Student: What is the target, and where does the binder sit?

Tutor: It is a PucR family transcriptional regulator from Bacillaceae, possibly just one domain. The site is a largely helical surface of nonpolar and polar side chains, bordered by loops.

Student: The target sequence is MLTYLASRNRLDVIRYEDIGLNRLFLNQQPEEIAQFIDEVFLPLTSDNEQKTELEETLLTYFETNRSATKTAKKLHIHINTLYQRLRKIEHLLQLDLSDNEDSLKIQLACHLRSTYS

The starting minibinder, our first parent sequence, is SAMSEIQREIFEFLRRREEEVTERAERLALNIAENGDDDDDEVEEDIEELERNLAELAIIRSFMQTLLAAAS

Predicted structure:
Amino acid sequence: MLTYLASRNRLDVIRYEDIGLNRLFLNQQPEEIAQFIDEVFLPLTSDNEQKTELEETLLTYFETNRSATKTAKKLHIHINTLYQRLRKIEHLLQLDLSDNEDSLKIQLACHLRSTYS
Amino acid sequence: SAMSEIQREIFEFLRRREEEVTERAERLALNIAENGDDDDDEVEEDIEELERNLAELAIIRSFMQTLLAAAS
Repeated sequence: MLTYLASRNRLDVIRYEDIGLNRLFLNQQPEEIAQFIDEVFLPLTSDNEQKTELEETLLTYFETNRSATKTAKKLHIHINTLYQRLRKIEHLLQLDLSDNEDSLKIQLACHLRSTYS
Repeated sequence: SAMSEIQREIFEFLRRREEEVTERAERLALNIAENGDDDDDEVEEDIEELERNLAELAIIRSFMQTLLAAAS
């Protein structure tokens, strides 16, 4: 079991998944909270503002409890445009928005950002 | 020994999420019980969704336990 896990690409998968939630649970210093938030949101921005189209789309998607229809209406975009943005978000974050752990990680990051940033 | 304000905030977030997923699971279980006769396609879809909600619940509870252990 452990030897089998060692044969995987440990740098990308283990650090991305493990550093986010586990480090936050062990150490809640302001810098660790900021790092956790940045791991989610920084890849979505293309400039110095952190309110890109993709970031707004992600926030709205979780506000509507992952309803594509409500999200597209709230953003005033066509549903096909929304699906294109969601696929790009998944690519940039290296996450699956339908995965429960990935979704929980994103939701927690949203919550902490609204509370502490 | 005591949880920090941030740990408590994260724990309460996880508790609220647990309650939301539990409520969804309860609605699914009621739908399955109400419609669990010979017409099984819709029931099977509800069963599969219930299983996904239970898996999500297990993940939430695992993080809550990890947070409590880290706070000790």

Tutor: All structures and binding effects here are model predictions, so experiments might show something different.

Student: Does I6L/F13V make the binder less effective?

Tutor: Yes, far less, by prediction. No reliable pose emerges. In the binder's first helix, Ile6 lies against target Gln28, Ile33 and Tyr116, and Phe13 against Leu104, Gln107, Leu108 and His111. Valine probably cannot cover that broad patch, though either substitution could contribute.

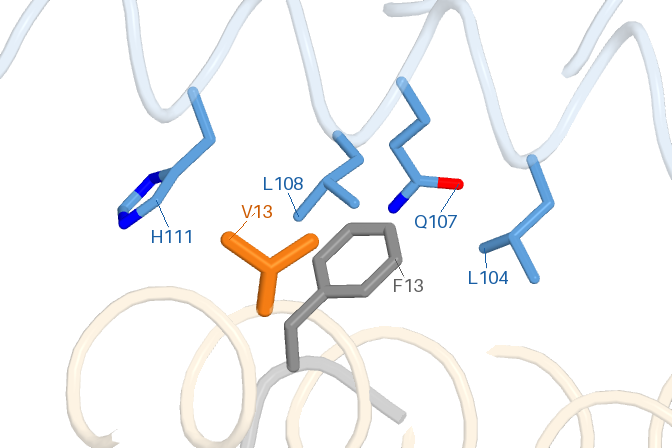
F13V beside target Leu104, Gln107, Leu108 and His111, with the old side chain gray, the new orange and target residues blue. Only one of the repeated predictions is pictured each time, with dashes for its possible hydrogen bonds; the text follows the consensus of the predictions, so the two can differ.

Student: Is F13L/L14Y likely to make it stickier?

Tutor: No, likely far less sticky, again without a dependable pose. Leucine lacks Phe13's flat ring, and tyrosine may crowd the spot where Leu14 meets target Leu104.

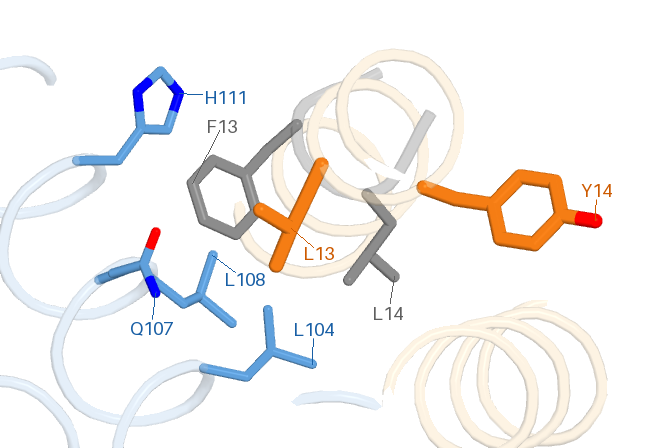
F13L/L14Y laid onto the parent's pose, near target Leu104, Gln107, Leu108 and His111.

Student: How does I6V/R52Q compare with the parent sequence?

Tutor: It outperforms it in predicted affinity and becomes the parent. The smaller Val6 keeps target Gln28 and Ile33 but leaves Tyr116. Position 52, in the second helix, loses its charge and still only grazes target Asn100. These contacts don't explain the gain.

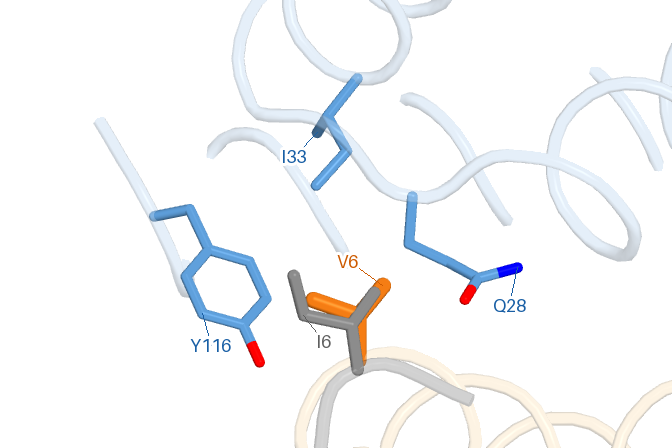
I6V with target Gln28, Ile33 and Tyr116.

Student: Does E9N/F63M favour binding or disfavour it?

Tutor: Neither, the model suggests, so the parent stays. Asn9 preserves Glu9's hydrogen bond to target His111 and packs against Tyr116 instead of Thr115. In the second helix, Met63 retains Phe63's nonpolar partners, target Leu21, Phe25 and Leu104, but loses Asn22 and Glu101.

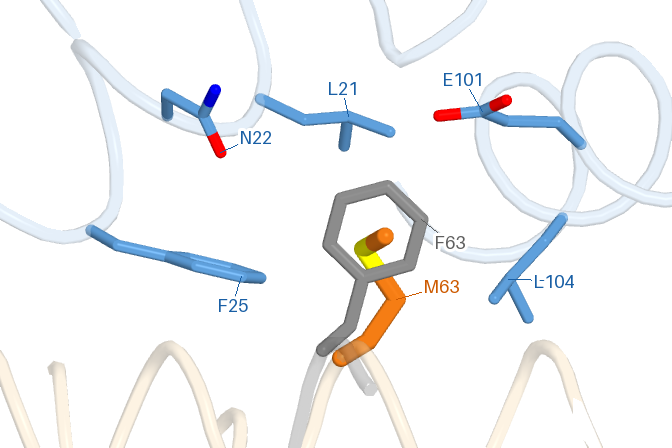
F63M among target Leu21, Asn22, Phe25, Glu101 and Leu104.

Student: Does E56M/T66E weaken binding?

Tutor: No, it is predicted to strengthen it, and this candidate becomes the parent. Met56 gives up a salt bridge to target Arg66 but stays against Asn100, while binder position 66 still rests on target Phe25. Elsewhere, binder Ser4 and Gln7 gain hydrogen bonds to target Gln28 and the Phe25 backbone. Those may help, though they also appear with E9N/F63M, which brings no gain.

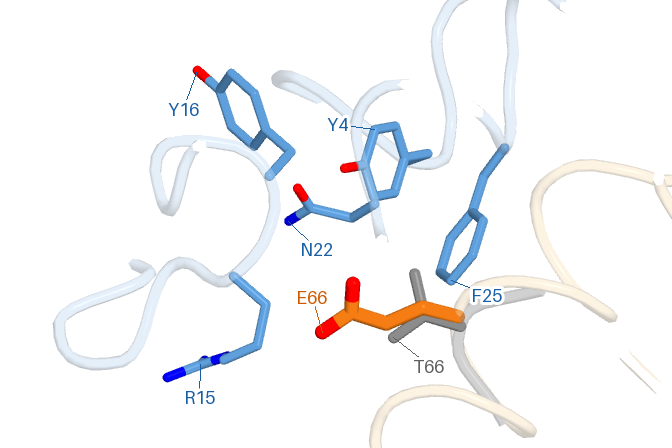
T66E, the old binder laid onto the new pose, near target Tyr4, Arg15, Tyr16, Asn22 and Phe25.

Student: Would D38E/F63M be stickier?

Tutor: No, likely less sticky. Binder position 38, in a loop, makes no lasting target contact either way. Met63 again loses target Asn22 and Glu101, perhaps because it fills less space than the ring.

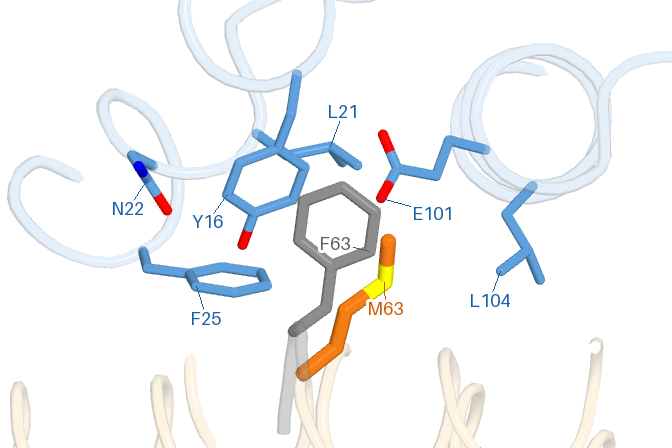
F63M with target Tyr16, Leu21, Asn22, Phe25, Glu101 and Leu104.

Student: Where does E49D/F63M stand against the parent?

Tutor: Its predicted affinity falls short. Neither acid at binder position 49 steadily touches the target. Met63 reaches target Tyr16 but sheds the same partners as before. The shared F63M looks suspect, although it is not isolated.

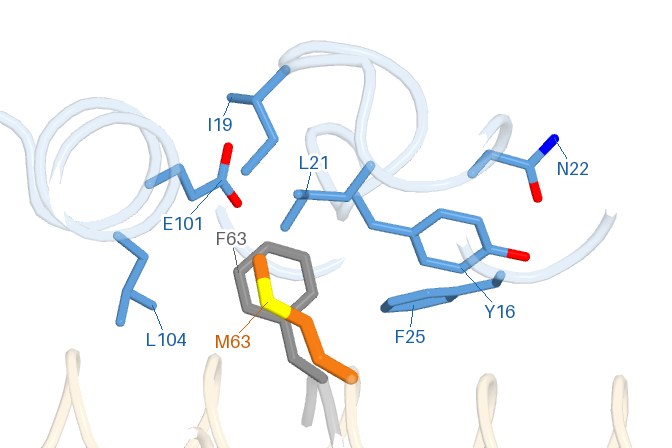
F63M near target Tyr16, Ile19, Leu21, Asn22, Phe25, Glu101 and Leu104.

Student: Does V6W/Q7Y help or hinder?

Tutor: It greatly hinders modelled binding. Trp6 keeps target Ile33 and reaches Leu112 and Tyr116, but both new rings leave Gln28. The backbone hydrogen bond from position 7 moves from target Phe25 to Leu24, and binder Ser4 loses its bond to Gln28. The bulk probably disturbs how this helix end settles.

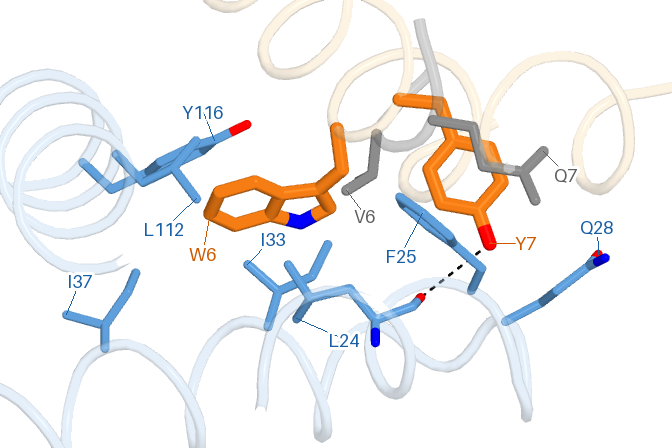
V6W/Q7Y among target Leu24, Phe25, Gln28, Ile33, Ile37, Leu112 and Tyr116.

Student: Does E9N/A55G/I59A/F63M render the binder less effective?

Tutor: No, more effective in the prediction, so all four substitutions enter the parent sequence. Asn9 holds target His111 and adds Tyr116. Gly55, like alanine, only brushes target Asn100; the smaller Ala59 keeps Asn100 and Glu101; Met63 keeps its nonpolar partners. Binder Glu5 gains a hydrogen bond to target Tyr116, and Ile10 gains Phe25 and Leu112. Trimming the second helix may let the first sit closer, but no single substitution can claim the credit.

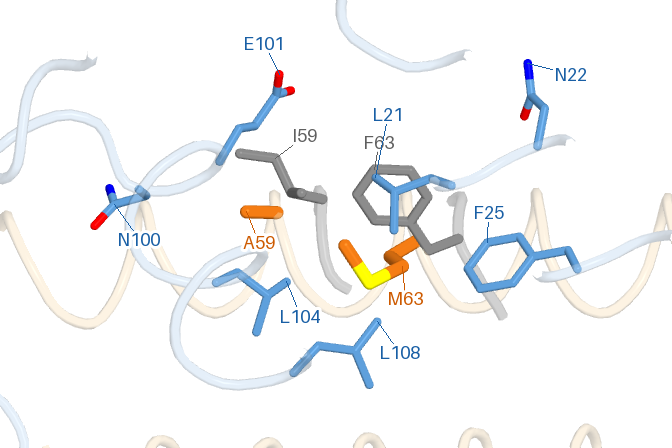
F63M and I59A beside target Leu21, Asn22, Phe25, Asn100, Glu101, Leu104 and Leu108.

Student: Should V6M/N9M stick better?

Tutor: No, it is expected to stick less well. Met6 keeps valine's partners. Met9 packs against target Leu112, Thr115 and Tyr116 but loses the hydrogen bond to His111, and binder Glu5 loses its bond to Tyr116. Nonpolar packing seems a poor exchange here.

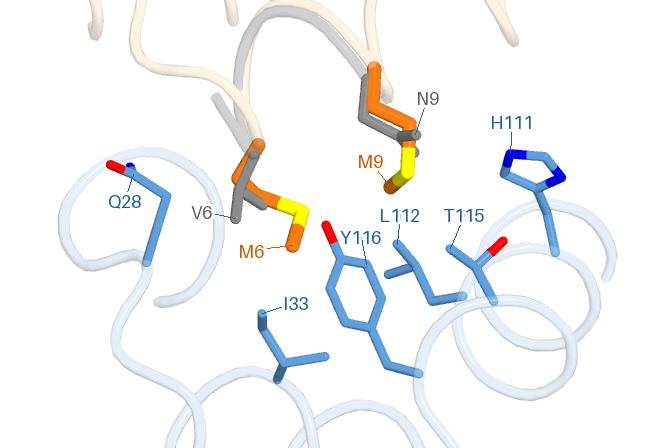
V6M/N9M with target Gln28, Ile33, His111, Leu112, Thr115 and Tyr116.

Student: How does R24F/E66Q compare?

Tutor: It closely matches the parent in predicted affinity and is not kept. Binder Phe24 only skims target Asn65, where arginine packs. Gln66 lies on target Phe25 as glutamate does, suggesting the charge matters little.

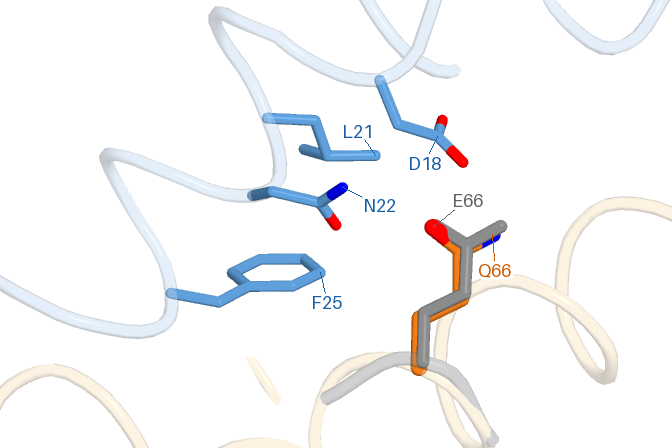
E66Q near target Asp18, Leu21, Asn22 and Phe25.

Student: Is F13L/L14K/R16E/R24S favourable or unfavourable?

Tutor: Strongly unfavourable in the model, which finds no convincing pose. The binder loses its ring against target Gln107, Leu108 and His111 and puts a charge beside nonpolar Leu104. That probably matters more than replacing binder Arg16 and Arg24, peripheral neighbours of target His111 and Asn65.

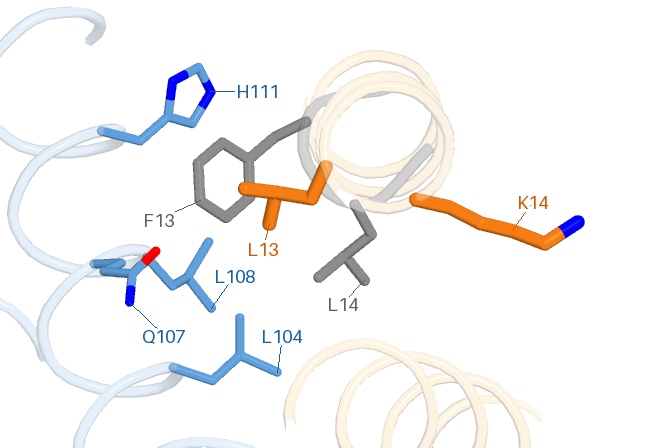
F13L/L14K laid onto the parent's pose, beside target Leu104, Gln107, Leu108 and His111.

Student: Does E49Q/A59P reduce effectiveness?

Tutor: No, it is predicted to be about equally effective, and the parent stays. Binder Glu49 hydrogen-bonds to target Asn65 in this parent, and glutamine does too. Pro59 keeps alanine's contacts with target Asn100 and Glu101; although proline often strains helices, it seems tolerated here.

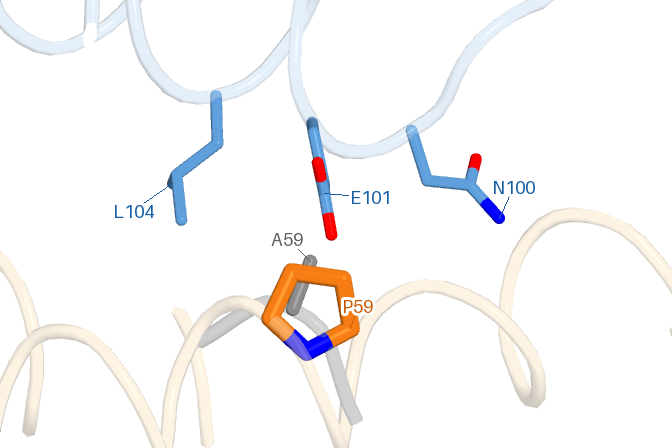
A59P beside target Asn100, Glu101 and Leu104.

Student: Is L14P/R24M likely to be stickier?

Tutor: No, likely much less sticky. Met24 still meets target Asn65, but Pro14 leaves Leu104. Binder Asn9 also loses its bond to target His111, and Ile10 loses Leu108. Proline may distort the helix that carries them.

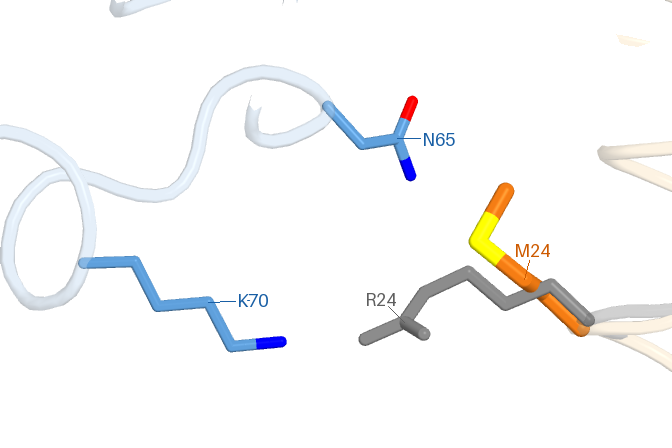
R24M near target Asn65 and Lys70.

Student: How does I10F/F13M measure up?

Tutor: It falls far short in the prediction, with no trustworthy pose. Binder Ile10 nestles among target Phe25, Leu108 and Leu112, where a ring may not fit, and flexible methionine may poorly replace Phe13 against Gln107, Leu108 and His111.

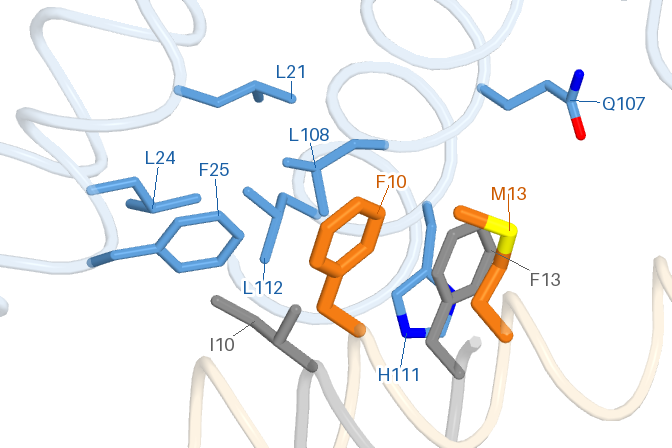
I10F/F13M among target Leu21, Leu24, Phe25, Gln107, Leu108, His111 and Leu112.

Student: Does E5D/I60E favour binding?

Tutor: It heavily disfavours predicted binding, and the pose shifts. The shorter Asp5 loses the hydrogen bond to target Tyr116. Glu60 abandons isoleucine's packing on target Leu104 and bonds to Gln107 instead, plausibly because a charge suits that nonpolar spot badly.

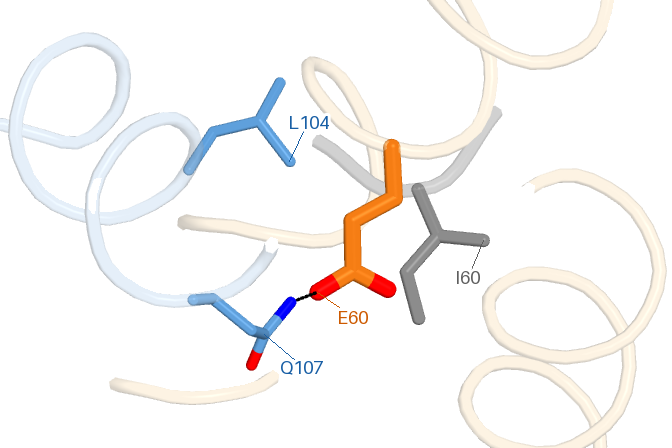
I60E, the old binder laid onto the new pose, with target Leu104 and Gln107.

Student: Does L14F/L67K make the binder less effective?

Tutor: Yes, far less, as modelled. Phe14 adds target Leu108 to Leu104, and Lys67 adds a hydrogen bond to Asn22 while still touching Phe25. Yet binder Met63, Glu66 and Ala70 all lose Phe25. The added bulk or charge may pry the second helix away.

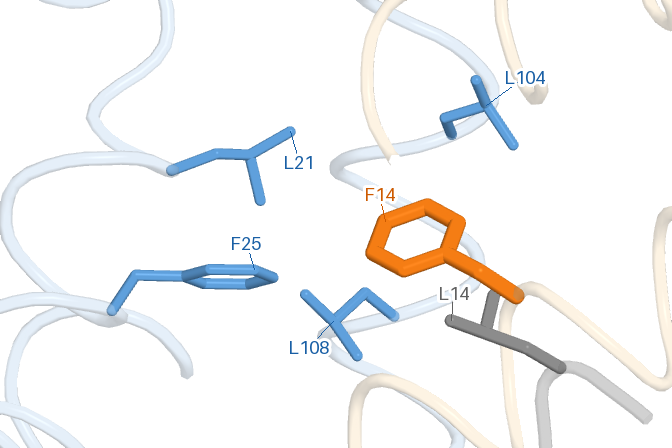
L14F with target Leu21, Phe25, Leu104 and Leu108.

Student: Would L14S/R24I make it stickier?

Tutor: No, binding is likely about unchanged, and the parent stays. Ile24 keeps the contact with target Asn65, while Ser14 loses Leu104. That contact thus seems dispensable, so the other candidates altering position 14 may suffer from bulk, charge, helix distortion or their accompanying substitutions.

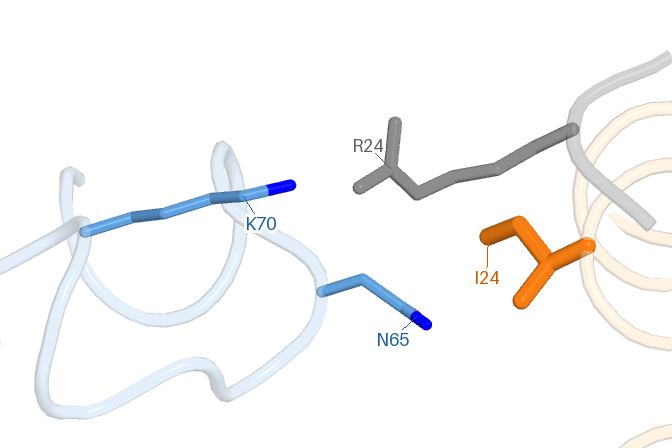
R24I near target Asn65 and Lys70.

Student: Which design comes out best?

Tutor: The one combining I6V/R52Q, E56M/T66E and E9N/A55G/I59A/F63M. It is predicted to bind far better than the start, with a confidently modelled interface.

Its sequence is SAMSEVQRNIFEFLRRREEEVTERAERLALNIAENGDDDDDEVEEDIEELEQNLGMLAAIRSMMQELLAAAS

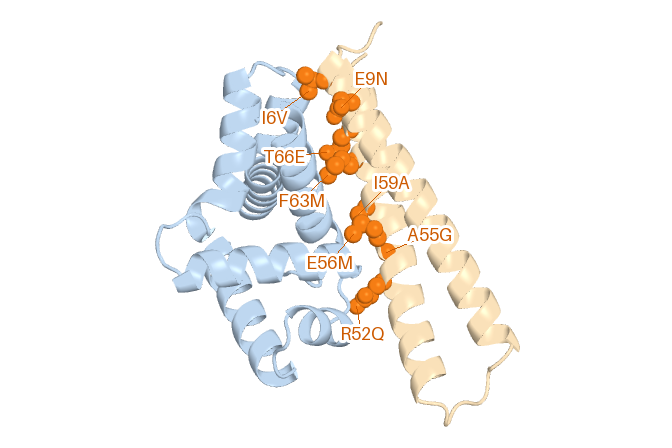
The final complex, target pale blue and binder pale orange, with side chains that differ from the start as orange spheres.

Student: What does this target want from a binder?

Tutor: The predictions favour a nonpolar core: binder Ile10 against target Phe25, Leu108 and Leu112, and Phe13 against Gln107, Leu108 and His111. Every candidate replacing Phe13 lacks a reliable pose, though none changes it alone. On the second helix, Met56, Ile60 and Met63 cover target Leu104, and Met63, Leu67 and Ala70 cover Phe25. Methionine at 63 comes out ahead only alongside Asn9 and smaller residues at 55 and 59.

At the rim, they favour a compact Val6 and hydrogen bonds from binder Ser4, Glu5, Gln7 and Asn9 to target Gln28, Tyr116, the Phe25 backbone and His111, respectively. Binder positions 24, 49 and 66 appear more forgiving. As inferences from combined substitutions, they argue against large rings at binder positions 6, 7, 10 and 14, proline at 14, and charges at 14, 60 and 67.